The starting nanobody covered a mixed surface of helix, strand and loop on a nonstructural protein from Microviridae sp., made up of hydrophobic patches with polar side chains among them. All structures and binding effects described here were calculated, and none was measured.

Target sequence: MQKVICSVRDITANVYSNPFTSQNVQTAMRDFAHACRDEASQLFKNPEDFQLFQLGTFDDDLGVIVGSEPKLVANATQFSLSKGE

Starting nanobody: QVQLVESGGGLVQAGGSLRLSCTASGRTSGIRFGAWFRQAPGKEREFLATVNWDTDFTYYMDSVKGRFTISRDKGKNTVYLQMDSLKPEDTAVYYCTADPSGRKPKEYWGQGTQVTVSS

Residues are numbered sequentially along each chain, not by an antibody scheme. In the starting model, the binder's CDR2 lay against the target's helical Gln26, Met29 and Ala33, and reached Gln78 and Phe79. CDR1 met the target's Asn75 and Gln78, CDR3 met Ile11 and Thr77, and the framework covered Phe79 and Leu81. Each mutant was made from, and compared with, the best design so far, called the incumbent.

F57H with G102P weakened predicted binding. The binder's Phe57 had rested on the target's Gln26 and Met29, while the backbone of Gly102 hydrogen-bonded to the target's Thr77. Histidine is more polar than phenylalanine, and proline restricts the backbone and lacks an amide hydrogen. Either might have mattered, but the mutant had no reliable pose to inspect.

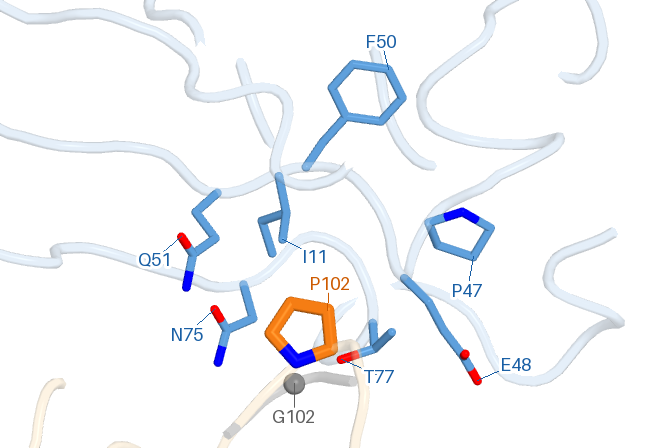
G102P near the target's Ile11, Asn75 and Thr77, with the old side chain in gray, the new one in orange and target residues in blue. These views use one predicted model apiece and draw its polar contacts as dashes; the text counts only contacts that most of the models share.

F57L with S101T left predicted binding about the same. Leu57 kept the target's Met29 and exchanged Gln26 for Val25, suggesting that an aliphatic side chain could serve here. Thr101 lost serine's faint contacts with the target's Gln51 and Asn75. The binder's Thr58, Tyr59 and Met61 gained contacts with Gln26, Met29 and Arg37, respectively, but its Asn52 lost a hydrogen bond to the Val73 backbone. The starting design remained the incumbent.

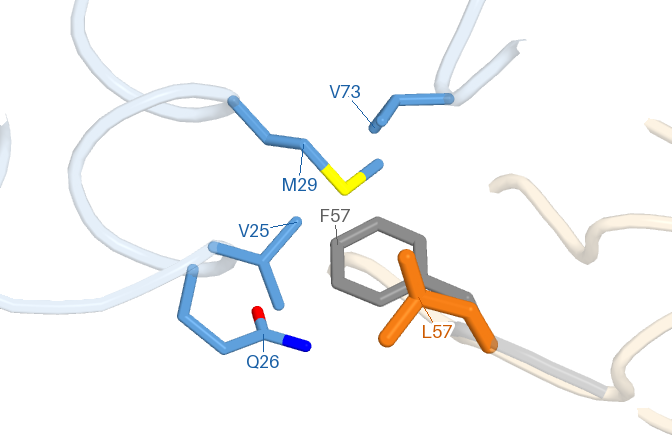
F57L beside the target's Val25, Gln26 and Met29, with the old binder laid onto the new pose.

For D99S with S101N, predicted binding was weaker. In CDR3, Asp99 had only grazed the target's Asn75 and Thr77, and Ser101 its Gln51 and Asn75. Such light contacts did not explain why the mutant could not be placed with confidence.

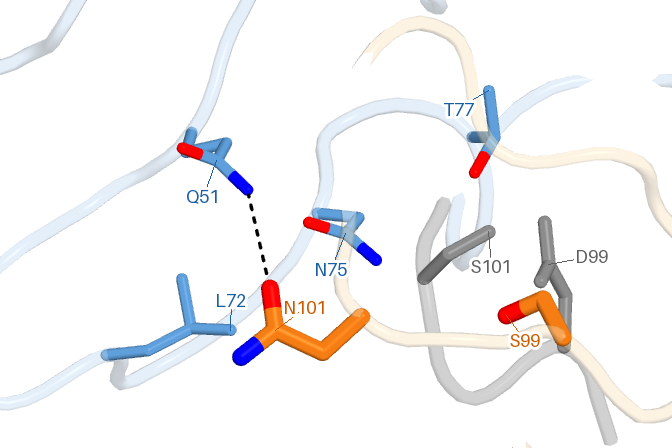
D99S and S101N with the target's Gln51, Asn75 and Thr77.

R32N with F57H gave weaker predicted binding and an uncertain pose. The binder's Arg32 had merely brushed the target's Leu72, whereas Phe57 had lain against Gln26 and Met29. Histidine may have suited that methionine less well than phenylalanine or leucine, although it was never tested alone.

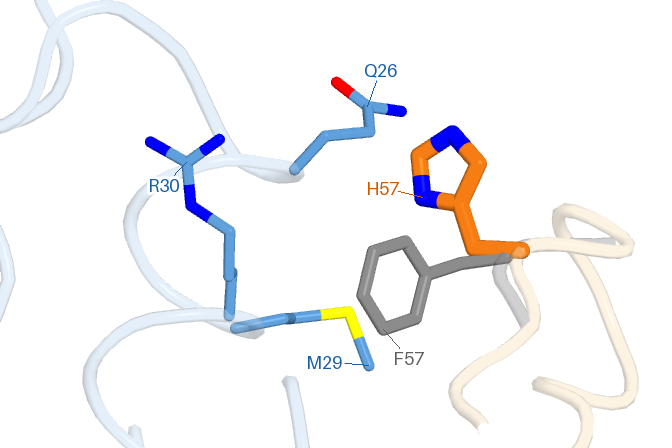
F57H laid onto the earlier pose, beside the target's Gln26, Met29 and Arg30.

Predicted binding was weaker with R32I and T50S, and no dependable pose emerged. The binder's Thr50 had hydrogen-bonded to the target's Gln78 and packed against Gln78 and Phe79. Serine kept the hydroxyl but dropped the methyl group, possibly loosening that fit. The replacement at the peripheral Arg32 could also have contributed.

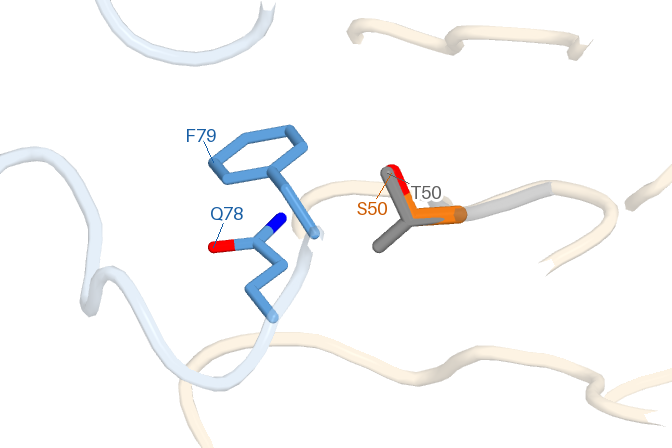
T50S laid onto the earlier pose, with the target's Gln78 and Phe79.

F33L with Y59L weakened predicted binding. The binder's Phe33 had covered the target's Asn75 and Gln78, and Tyr59 had covered Ala33 and Phe79. Leucine may have offered too little flat surface at one or both sites, though the mutant's placement was too uncertain to tell.

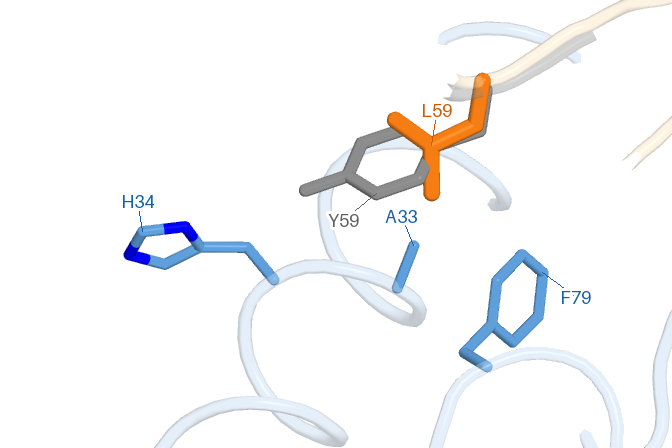
Y59L laid onto the earlier pose, near the target's Ala33, His34 and Phe79.

The pair F33Y and P100T was also predicted to bind more weakly, with no settled pose. The binder's Pro100 had made no persistent contact, but may have shaped CDR3. Tyr33 added a hydroxyl to the ring that had met the target's Asn75 and Gln78, where room may have been limited.

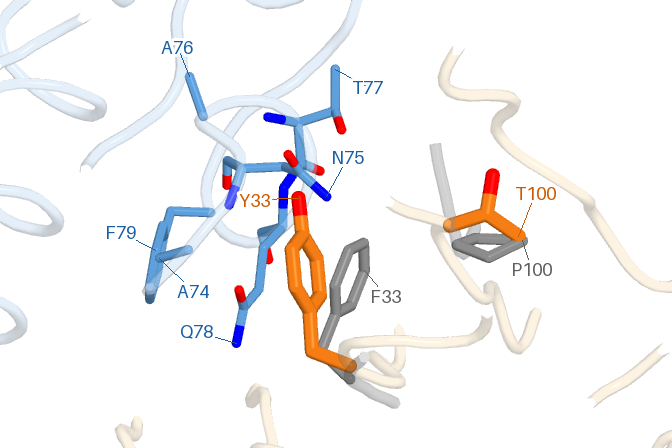
F33Y and P100T laid onto the earlier pose, along the target's Ala74 to Phe79.

With Y59I and G102F, predicted binding fell and the pose became unreliable. One replacement removed the binder's ring from the target's Ala33 and Phe79. The other put a bulky side chain where glycine's backbone had bonded to Thr77. Lost packing and a crowded loop were both plausible causes.

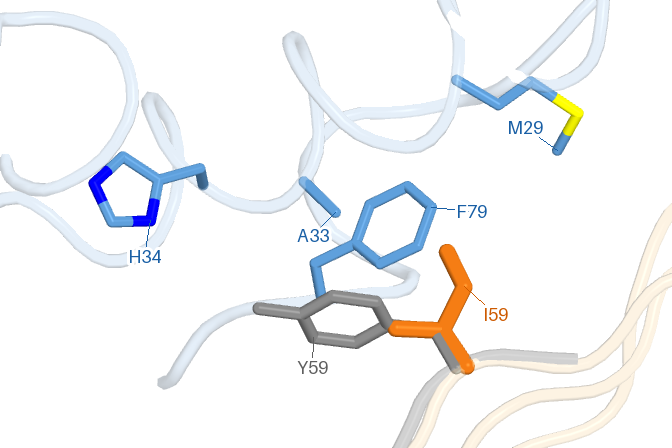
Y59I laid onto the earlier pose, among the target's Met29, Ala33 and Phe79.

R103Y with K106Y produced weaker predicted binding. The binder's Arg103 had leaned on the target's Ile11, and Lys106 had scarcely reached Gly84. Two flexible, charged CDR3 side chains became rings, but the old contacts did not explain the absence of a trustworthy pose.

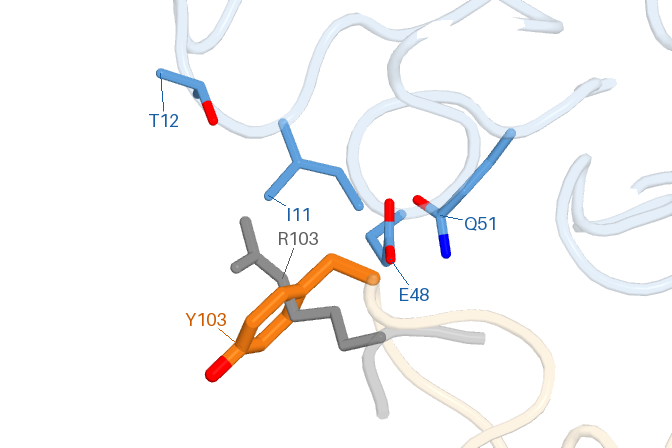
R103Y laid onto the earlier pose, near the target's Ile11, Thr12 and Glu48.

S29D with E107K strengthened predicted binding, and this mutant became the incumbent. The binder's position 29 had no lasting target contact before or after. Glu107 had none either, but Lys107 hydrogen-bonded to the backbone of the target's Thr77, as a lysine amine can with a carbonyl oxygen. The pose shifted, bringing the binder's Phe33 onto the target's Leu72, Val73 and Ala74 and taking Phe57 off Gln26 and Met29. The new bond suggested a role for lysine, but the replacements were not tested separately.

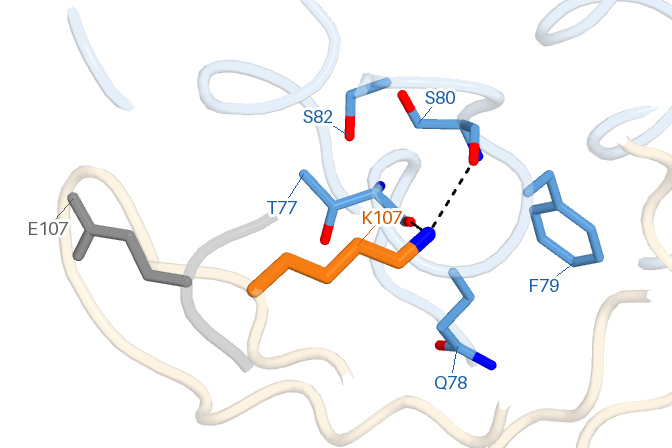
E107K beside the target's Thr77, Gln78 and Ser80, with the old binder laid onto the new pose.

Y59A with D99S made predicted binding much weaker, leaving no credible pose. In the incumbent, Tyr59 spanned the target's Met29, Arg30, Ala33 and Phe79, and Asp99 hydrogen-bonded to Thr77 and the backbone of Gln78. Alanine could not cover that surface, and the shorter, neutral serine probably could not reproduce those bonds.

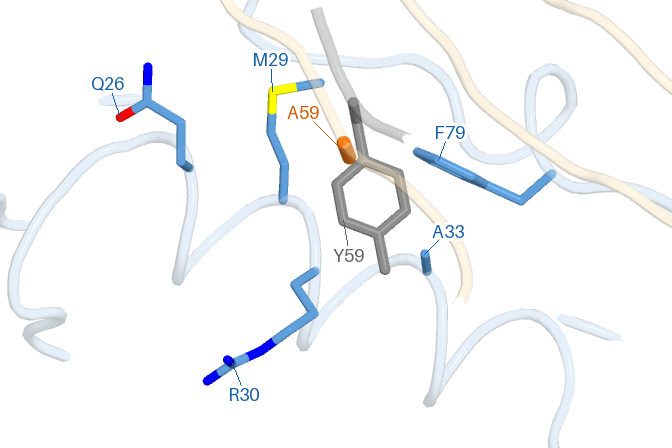
Y59A with the target's Met29, Arg30, Ala33 and Phe79.

Predicted binding weakened with D99Y and K107T. Both original binder residues had hydrogen-bonded to the target's Thr77, Asp99 also reaching Gln78. Tyrosine was probably too bulky for the aspartate's place, and threonine too short for the lysine's, but no firm pose was available to check.

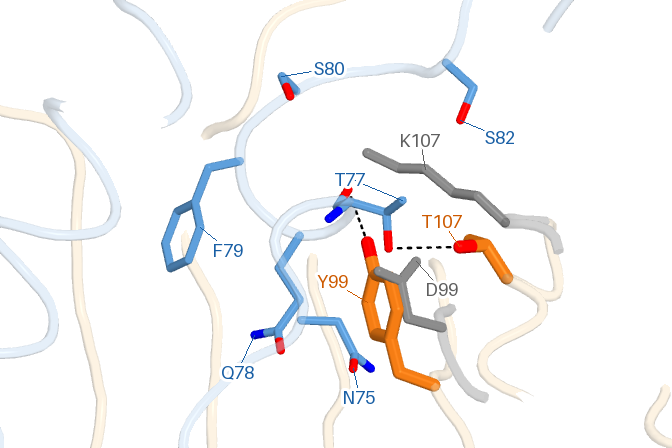
D99Y and K107T around the target's Thr77, Gln78 and Ser80.

T50D with D99N gave far weaker predicted binding and no well-defined pose. Asp50 introduced a charge where the binder's threonine had bonded to the target's Gln78 and touched the hydrophobic Phe79. Asn99 kept aspartate's size but lost its charge and one acceptor oxygen beside Thr77 and Gln78. Either change could have disrupted this polar cluster.

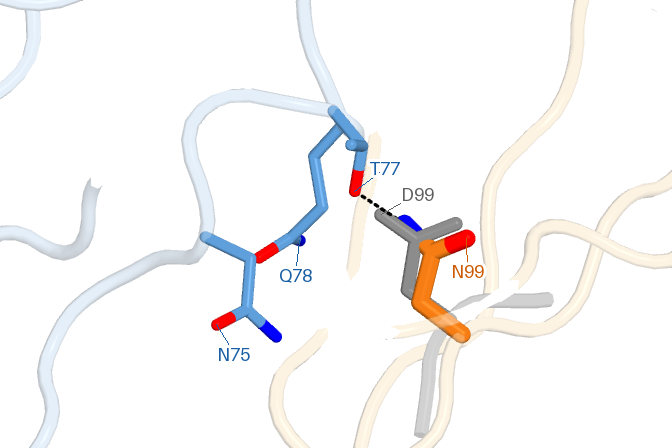
D99N with the target's Asn75, Thr77 and Gln78.

For F33L with Y59V, predicted binding was weaker and the placement doubtful. The binder's Phe33 now lay along the target's Leu72 to Asn75 and against Gln78, while Tyr59 bridged the Met29 helix and Phe79. Smaller aliphatic side chains probably covered these broad surfaces less well, in line with the earlier leucine pair.

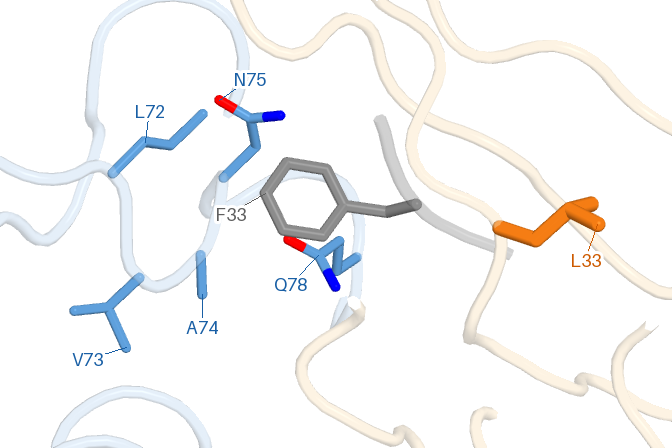
F33L against the target's Leu72, Val73, Ala74, Asn75 and Gln78.

P100V with R103F made predicted binding much stronger, and the mutant took over as incumbent. The binder's Arg103 had touched the target's Ile11 while sitting near the like-charged Arg9. Phe103 kept the Ile11 contact without that charge. Val100 lost proline's backbone hydrogen bond to the target's Asn75, but the binder's Asp99 gained a bond to Asn75, Lys104 reached Ile11, and Phe57 returned to Gln26. Relief of repulsion and a freer loop may both have helped. Removing the arginine was no guarantee, however, since R103Y had accompanied weaker predicted binding with K106Y in the starting design.

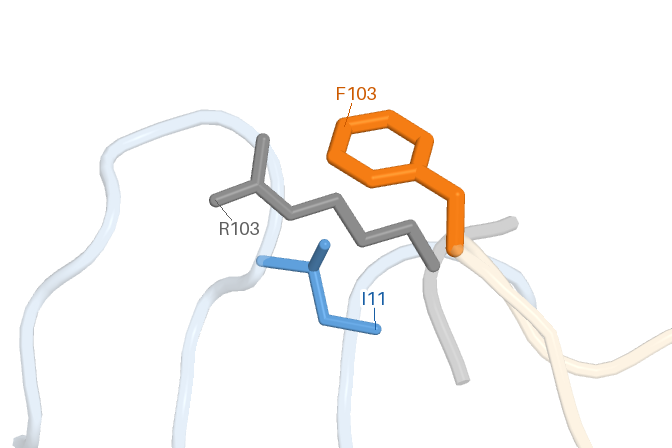
R103F beside the target's Ile11.

T50F with K107I left predicted binding far weaker. The binder's Phe50 packed against the target's Met29 and Phe79 but lost threonine's hydrogen bond to Gln78. Ile107 still touched Thr77 but could not make lysine's bonds to the Thr77 and Ser80 backbone. The binder's Asp99 also lost packing on Thr77, and Trp109 on Leu81. Added hydrophobic surface apparently did not compensate for these losses.

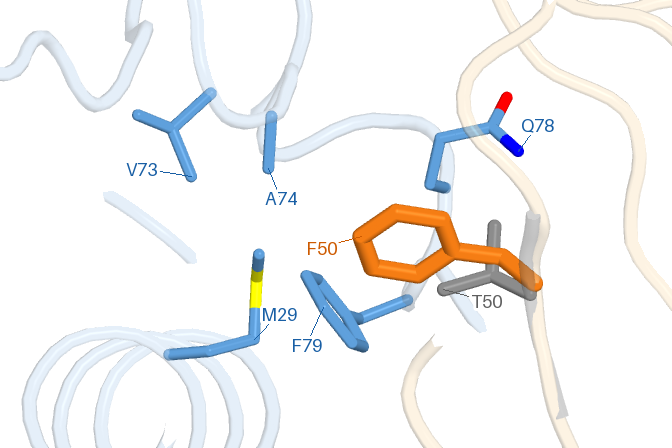
T50F among the target's Met29, Gln78 and Phe79.

The best design overall carried S29D, P100V, R103F and E107K. It had a confidently modelled interface and much stronger predicted binding than the start.

Final nanobody: QVQLVESGGGLVQAGGSLRLSCTASGRTDGIRFGAWFRQAPGKEREFLATVNWDTDFTYYMDSVKGRFTISRDKGKNTVYLQMDSLKPEDTAVYYCTADVSGFKPKKYWGQGTQVTVSS

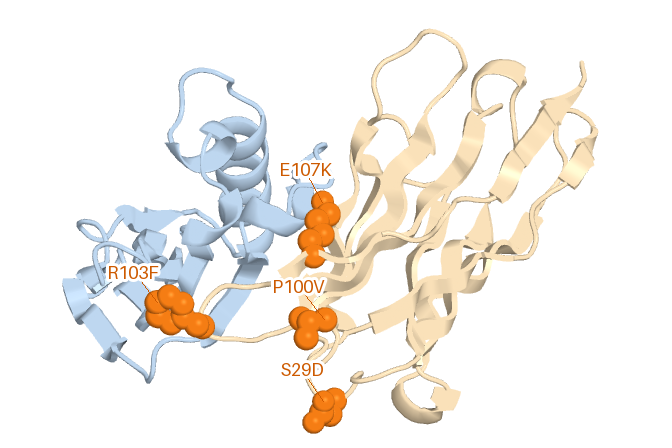
The whole final complex, with the target in pale blue, the binder in pale orange and side chains that differ from the start as orange spheres.

The predictions favored a binder that met the target's Asn75 to Ser80 with hydrogen bonds and surrounded them with hydrophobic packing. The polar core used the binder's Thr50 for Gln78, Asp99 for Asn75 and Thr77, and Lys107 for the Thr77 and Ser80 backbone. Aromatic rings were favored at position 33, along the target's Leu72 to Asn75, and at 59, across Met29, Arg30 and Phe79. Position 57 accepted phenylalanine or leucine beside Met29. Phe103 suited the target's Ile11, with Lys104 hydrogen-bonding to Thr12 and forming a salt bridge to Asp49. The framework's Phe37, Phe47 and Trp109 covered the target's Phe79 to Lys83, although its Arg45 remained near the like-charged Lys83.

Because replacements came in pairs, each preference is an inference. On that basis, the predictions argued against shrinking the rings at 33 and 59, histidine at 57, replacing Gly102, placing positive charge near the target's Arg9, and giving up the hydrogen-bonding side chains at 50, 99 and 107.